# Shaping a nanobody for a strand-rich face of FabZ

This site on FabZ, the 3-hydroxyacyl-[acyl-carrier-protein] dehydratase of Brucella abortus, mixes acidic, basic and hydrophobic side chains along its strands and loops. A binder has to cover the nonpolar surface without stranding nearby charges away from water. Here the binder is a 115-residue nanobody (VHH).

Target sequence: MSDDNQTKLEAADIQALLAVLPHRYPFLLIDRIVDIDGDVSATGIKNVTINEPHFTGHFPENPIMPGVLIVEAMAQTAGAISLLQRKTGRPGVVYFMTIDNAKFRRPVVPGDRLLLYVKKIKQRANISKYECVAEVDGVKVAEAEVAAMISVADENL

Starting nanobody: QLQLVESGGGLVQAGGSMRLSCAASRNISYYTMGWHRQAPGKQRELVAKIRSDFTVYADSVKGRFTISRDNTKNTVYLQMNSLKVEDTAVYYCAAIDPSVYERYWGQGTQVTVSS

Here is the predicted structure of the unmutated complex.
């Protein structure tokens, strides 16, 4: 059991995400993160389903995932890998500082598997900036740069 | 099962260049492809990865290494320029299939940079 604590974490399931992210239903959007390389890069996974509450209003006869929620899912992916590296075992504090260069290239709909690629491009203290791309079936559907403040209860801000 | 075979490693002088290849046994268009390396006594580390046109590089290799892929040949490349002694390692090709949450590894190829 102690030897497993030294193994590099290459993926995070929902239980690992619940341990580090403060987000809960209906704002916890990511299901799993794979291909984790420290706090530098990862691939988040969201299965888009008709059961999500925002489809009741967006839009009743034409369900389309709101573009701002795609950006939120990107940010949750980036925040999760930063928080996982701190290994506090409890949820942190995550909030946006900036969203830059956002582009929405194709609608995302129920039935899509959304892959959320994030890579860290800048860090100052507890603020990190990530370049993010979302894909469905190998096609880029959205992109943005996200800067967020990420901290935990033990940290002196 | 996806099989990955690296080639192109060997001995090179510092400041030199080398290109690694990774041949995949089937279509790689749905994978995130990458190169990792492991120096003696160190943990395996990411060097570069690519998904479509989205690329990631380790800070230590930015500007010197370029990852690319040719989906028609099911092949991924790592062009390594301005090589340094600290680039000496075994280089591994990797593929991530998000649909099955698995990573596939090649057997590795040795790169040795002499001063």
């Amino acid at each position: 059991m102690s030897d497993d604590n030294q193994t590099k974490l290459e993926a995070a399931d929902i239980q690992a995400l619940l341990a580090v992210l403060p987000h809960r239903y209906p704002f916890l959007l990511i299901d799993r993160i794979v291909d984790i390389d420290g706090d530098v890069s990862a691939t988040g996974i969201k299965n888009v389903t008709i059961n999500e509450p925002h489809f009741t209003g967006h839009f009743p006869e034409n369900p389309i995932m709101p573009g701002v929620l795609i950006v939120e899912a990107m940010a949750q992916t980036a925040g999760a890998i930063s928080l996982l590296q701190r290994k506090t075992g409890r949820p942190g504090v995550v909030y946006f500082m900036t969203i830059d260069n956002a582009k929405f290239r194709r609608p995302v709909v129920p039935g899509d598997r959304l892959l959320l690629y994030v890579k860290k491009i800048k860090q100052r203290a507890n603020i990190s900036k990530y370049e993010c791309v979302a894909e469905v079936d190998g096609v880029k559907v959205a992109e943005a740069e996200v800067a967020a403040m990420i901290s935990v209860a033990d940290e002196n801000l | 099962q996806l099989q990955l075979v690296e080639s192109g490693g060997g001995l090179v002088q510092a400041g030199g260049s080398m290109r690694l290849s990774c041949a995949a046994s089937r279509n790689i268009s749905y994978y995130t492809m990458g190169w990792h390396r492991q120096a003696p006594g160190k943990q395996r580390e990411l060097v570069a990865k690519i998904r479509s046109d989205f690329t990631v590089y380790a800070d230590s290799v930015k500007g010197r290494f370029t990852i690319s892929r040719d989906n028609t040949k099911n092949t991924v490349y790592l062009q390594m320029n301005s090589l340094k002694v600290e680039d000496t390692a075994v280089y591994y090709c990797a593929a991530i299939d998000p649909s099955v949450y698995e990573r596939y590894w090649g057997q590795g190829t040795q790169v040795t940079v002499s001063s």

Residues are numbered sequentially along each chain, not by an antibody scheme. All structures are computed, and the effect of each replacement is inferred from how a prediction rates the interface, not from measurement. Each trial modifies the baseline, meaning the best design so far.

## Trial 1: P98→V

P98→V, in CDR3, comes out ahead in the prediction and joins the baseline. Proline rests against target L115, while valine also reaches target V34 and I45 and forms a backbone hydrogen bond to target R113. Nearby, binder Y101 gains a backbone pairing with target L9. Wider hydrophobic contact and a backbone freed from the proline ring may both contribute.

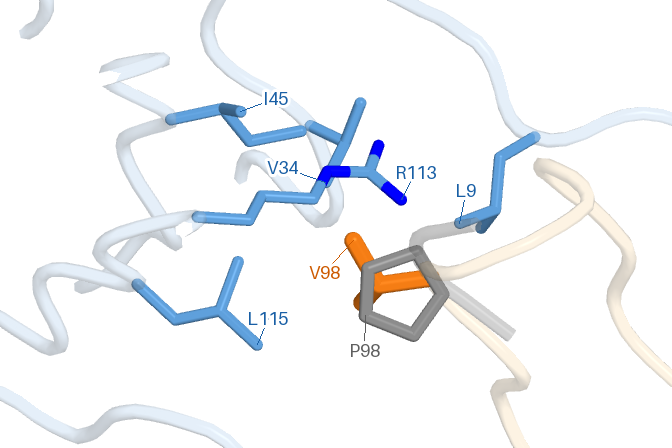
P98→V with target L9, V34, I45, R113 and L115, showing the old side chain in gray, the new one in orange and the target residues in blue. In every panel, a dashed line is a polar contact in that particular model; the description keeps to bonds found in a majority of the models.

## Trial 2: S29→A + T55→I

Together, S29→A in CDR1 and T55→I in CDR2 are expected to help slightly, and both are kept. Position 29 has no stable contact in either form, and position 55 keeps its backbone hydrogen bond to target K119. Binder S52 loses its hydrogen bond to target E135. These contacts do not explain the small gain.

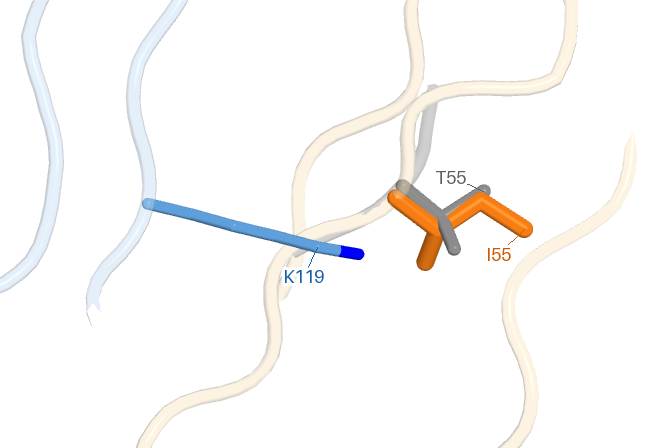
T55→I beside target K119.

## Trial 3: Y101→E

With Y101→E in CDR3, the nanobody is expected to be a stronger binder and becomes the baseline. Glutamate gives up tyrosine's contacts with target I45 and R113 but still pairs with the backbone of L9 and lies against R32 and V34. It adds a salt bridge to target R32, suggesting that a complementary charge is worth more here than an aromatic ring.

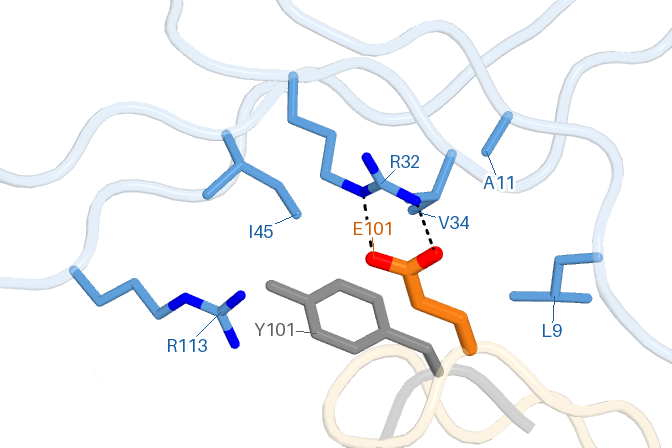
Y101→E among target L9, R32, V34, I45 and R113.

## Trial 4: E101→W + R103→N

The CDR3 pair E101→W + R103→N falls behind in the prediction and is dropped. Tryptophan spreads over target R32, V34, I45 and R113, and asparagine still touches target L9. However, the pose shifts, and the salt bridges to target R32 and D35 disappear along with the backbone bonds to L9 and T7. Added bulk apparently cannot compensate, though the replacements' effects are not separable.

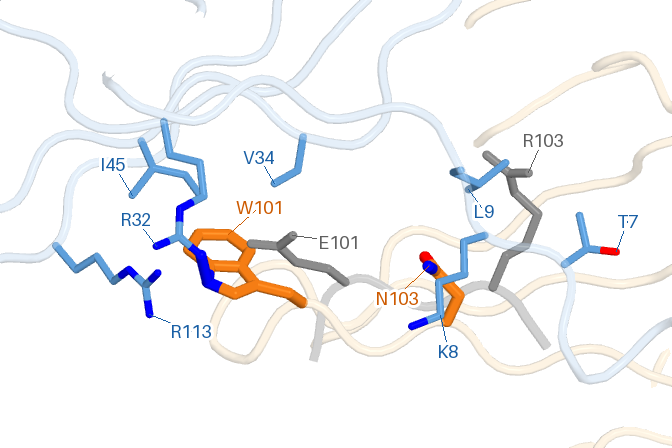
E101→W + R103→N with target T7, L9, R32, V34, I45 and R113.

## Trial 5: K49→Y

K49→Y, in CDR2, is expected to hurt greatly, so lysine stays. Lysine bridges target D35 and D37 and hydrogen-bonds to S41, whereas the tyrosine variant cannot be placed reliably on FabZ. A bulky neutral ring is probably a poor substitute for a positive charge between these carboxylates.

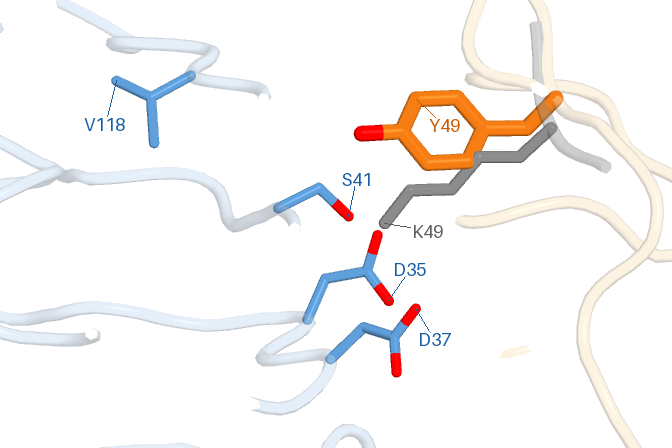
K49→Y near target D35, D37, S41 and V118.

## Trial 6: F54→I

The CDR2 replacement F54→I is expected to give a weaker binder and is not kept. Phenylalanine covers target Y117, V118, K119, E131 and V133. Isoleucine picks up target C132 but no longer reaches Y117 or V118, and binder K49 loses its salt bridge to target D37. A broad, flat ring seems to span these strands better than a smaller branched group.

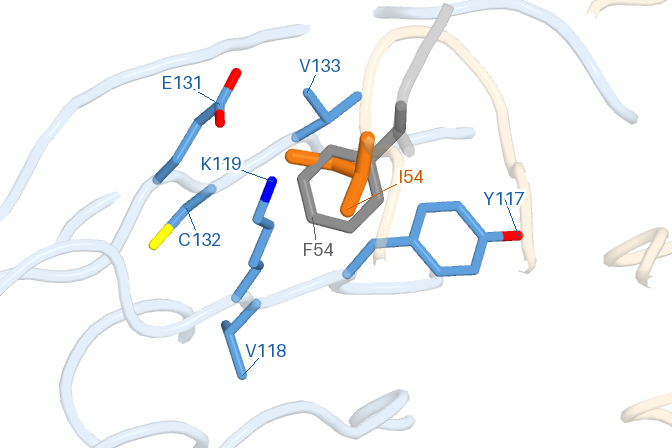
F54→I against target Y117, V118, K119, E131, C132 and V133.

## Trial 7: V100→E

V100→E, in CDR3, leaves the prediction about level, and the baseline keeps valine. Valine has no lasting contact, and glutamate only grazes target K8. Binder E102 and W105 gain packing against target K8 and T7 respectively, without evident benefit. Position 100 probably faces mostly solvent.

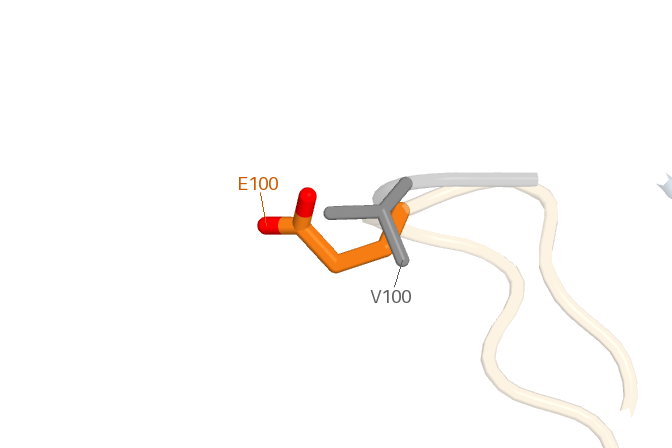
V100→E, with no target residue near enough to draw.

## Trial 8: R51→T + V98→P

Combining R51→T in CDR2 with V98→P in CDR3 puts the design far behind in the prediction, and neither is kept. Threonine still contacts target Y117, but a hydrogen bond replaces the salt bridge to target E135. Proline only brushes target V34 and L115, where valine packs. Trial 1 makes proline a likely contributor, while threonine's share is unknown.

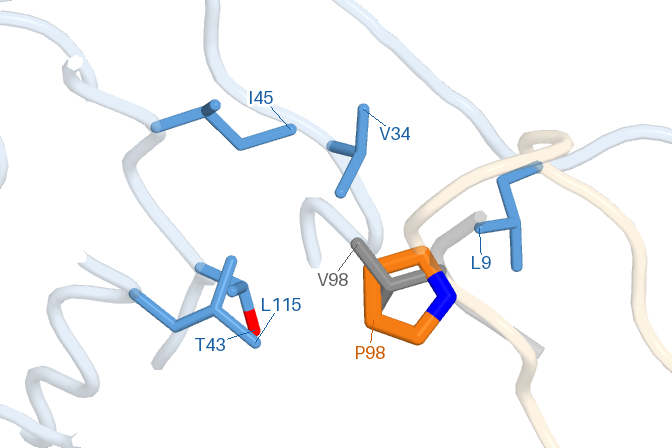
V98→P with target L9, V34, T43, I45 and L115.

## Trial 9: R103→V

R103→V, in CDR3, is expected to hurt, so arginine remains. Valine preserves packing against target L9 but loses the salt bridge to D35 and the backbone pairing with T7. Binder E101 also loses its backbone bond to target L9. Arginine may therefore both match a charge and hold this stretch of CDR3 in register.

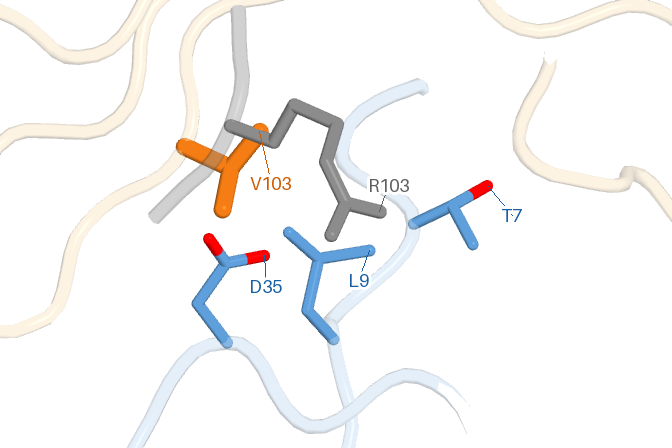
R103→V beside target T7, L9 and D35.

## Trial 10: E101→A

The prediction places E101→A, in CDR3, behind the baseline, which stands. Alanine retains the backbone bond to target L9 but loses the packing against R32 and V34 and the salt bridge to R32. As in trial 3, the acidic side chain appears to contribute something that backbone pairing alone does not.

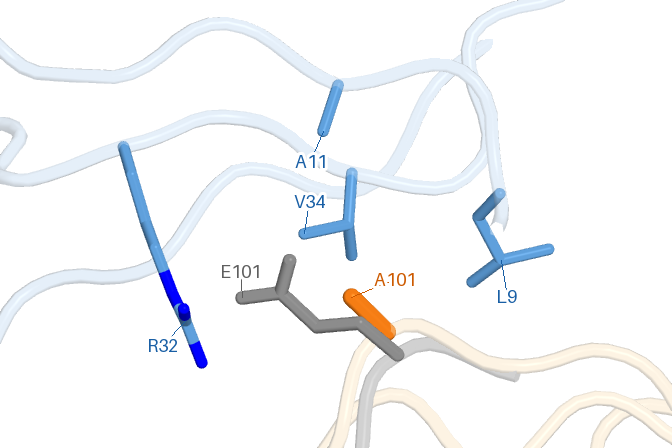
E101→A with target L9, A11, R32 and V34.

## Trial 11: R51→Y

A weaker binder is expected from R51→Y in CDR2, and it is set aside. Tyrosine lies against target S41 and Y117 and hydrogen-bonds to the backbone of V118, but arginine's link to target E135 is gone. Binder K49 also loses its salt bridge to target D37, and binder V56 its contact with target S41. The rigid ring may be disturbing its neighbours.

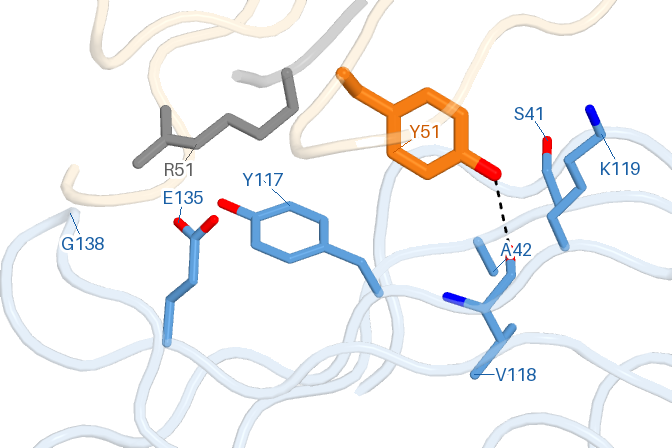
R51→Y among target S41, Y117, V118 and E135.

## Trial 12: S99→Q

S99→Q, in CDR3, comes out slightly ahead in the prediction and is carried forward. Serine scarcely reaches target R113, whereas glutamine hydrogen-bonds to it. The longer side chain plausibly brings a polar group within range of the arginine.

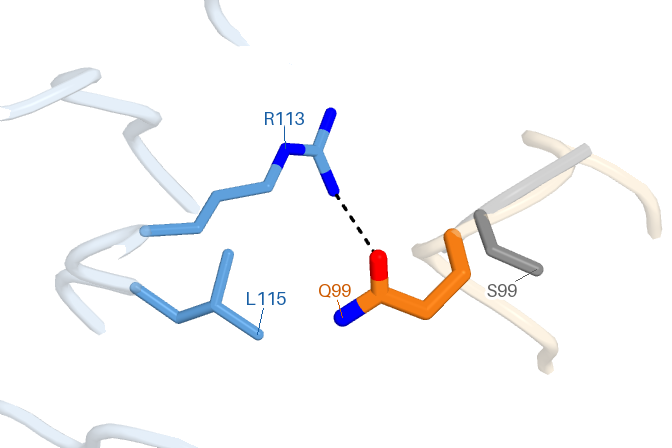
S99→Q near target R113 and L115.

## Trial 13: Q99→W + R103→L

The design with Q99→W + R103→L in CDR3 is expected to be a much weaker binder and is discarded. Tryptophan trades the hydrogen bond to target R113 for packing against I45, R113 and L115. Leucine keeps the backbone bond to target T7 but cannot form a salt bridge with D35, and binder K49 loses its bridge to target D37. Lost charge pairing fits trial 9, although tryptophan may add to the cost.

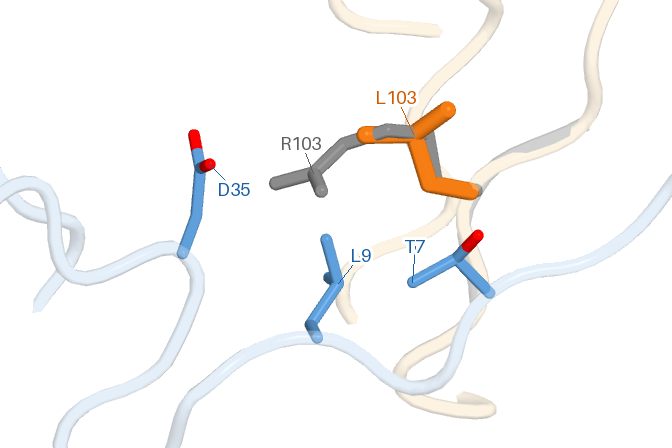
R103→L with target T7, L9 and D35.

## Trial 14: I96→L + V98→P

I96→L + V98→P, both in CDR3, comes out far behind in the prediction, leaving the baseline unchanged. Leucine touches target D35 but no longer L9, and proline contacts target L115 instead of V34 and T43. Binder Q99 and E101 lose their hydrogen bonds to target R113 and L9 respectively. Proline may be distorting the loop, but its effect is not isolated here.

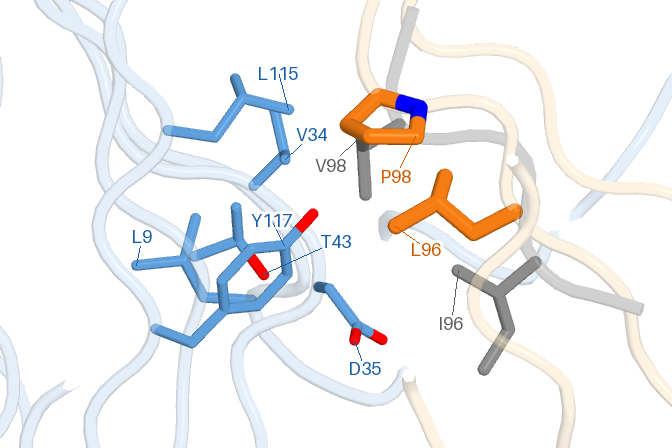
I96→L + V98→P with target L9, V34, D35, T43 and L115.

## Trial 15: I96→F

I96→F, in CDR3, is expected to make little difference and is not adopted. Phenylalanine keeps the contacts with target L9 and D35 and adds V34. Meanwhile binder V98 loses its packing against target V34 and T43, and binder Q99 its hydrogen bond to target R113. Gains and losses appear to cancel.

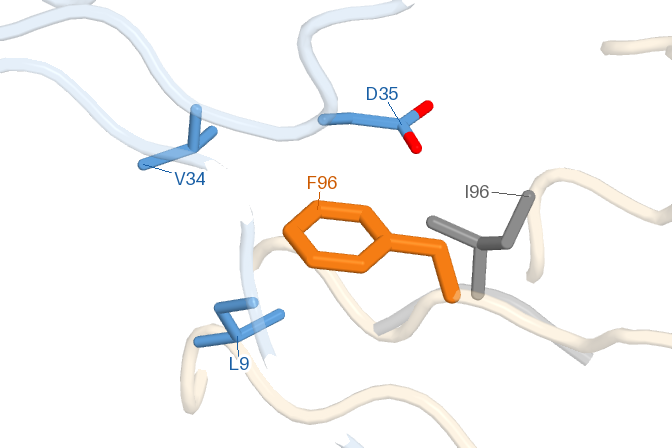
I96→F beside target L9, V34 and D35.

## Trial 16: R51→Q

R51→Q, in CDR2, comes out about even in the prediction, so the baseline retains arginine. Glutamine still rests against target Y117 and meets E135 with a hydrogen bond instead of a salt bridge. Taken with the tyrosine result, this suggests that a flexible polar side chain reaching target E135 matters more than the charge itself.

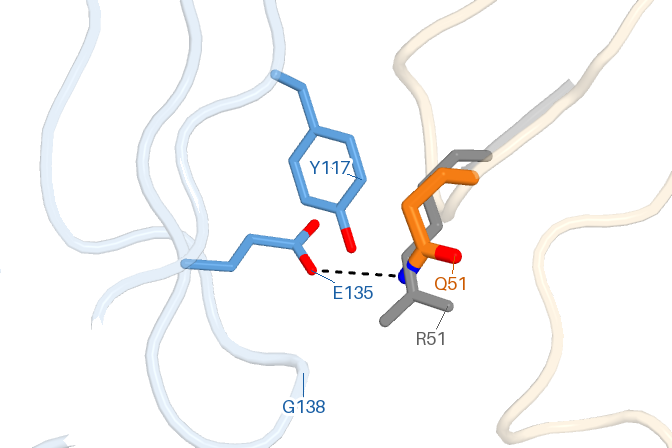
R51→Q near target Y117, E135 and G138.

## The resulting design: S29→A + T55→I + P98→V + S99→Q + Y101→E

The best design overall is the baseline set in trial 12. It comes out far ahead of the starting nanobody in the prediction, with a confidently modelled interface.

Final sequence: QLQLVESGGGLVQAGGSMRLSCAASRNIAYYTMGWHRQAPGKQRELVAKIRSDFIVYADSVKGRFTISRDNTKNTVYLQMNSLKVEDTAVYYCAAIDVQVEERYWGQGTQVTVSS

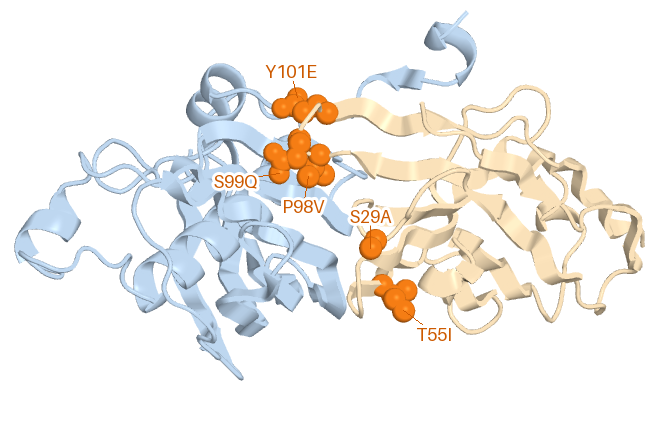
The whole final complex, with FabZ in pale blue, the nanobody in pale orange and the side chains that differ from the start as orange spheres.

## What this target wants from a binder

The predictions favor matched charges around patches of hydrophobic packing. In CDR2, that means lysine at 49 for target D35 and D37, phenylalanine at 54 across the surface around target Y117 and V133, and arginine or glutamine at 51 for target E135.

In CDR3, they favor valine at 98 near target V34, glutamate at 101 for target R32, arginine at 103 for target D35 and, slightly, glutamine at 99 for target R113. The backbones of binder E101, R103 and framework W105 pair with target L9, T7 and N5. Binder position 96 accepts isoleucine or phenylalanine, and position 100 valine or glutamate.

The predictions argue against proline at binder position 98, tyrosine at 49 or 51, isoleucine at 54, and neutral side chains at 101 or 103. Many designs that fall behind also lose the salt bridge between binder K49 and target D37, so it is worth checking even when a replacement lies elsewhere.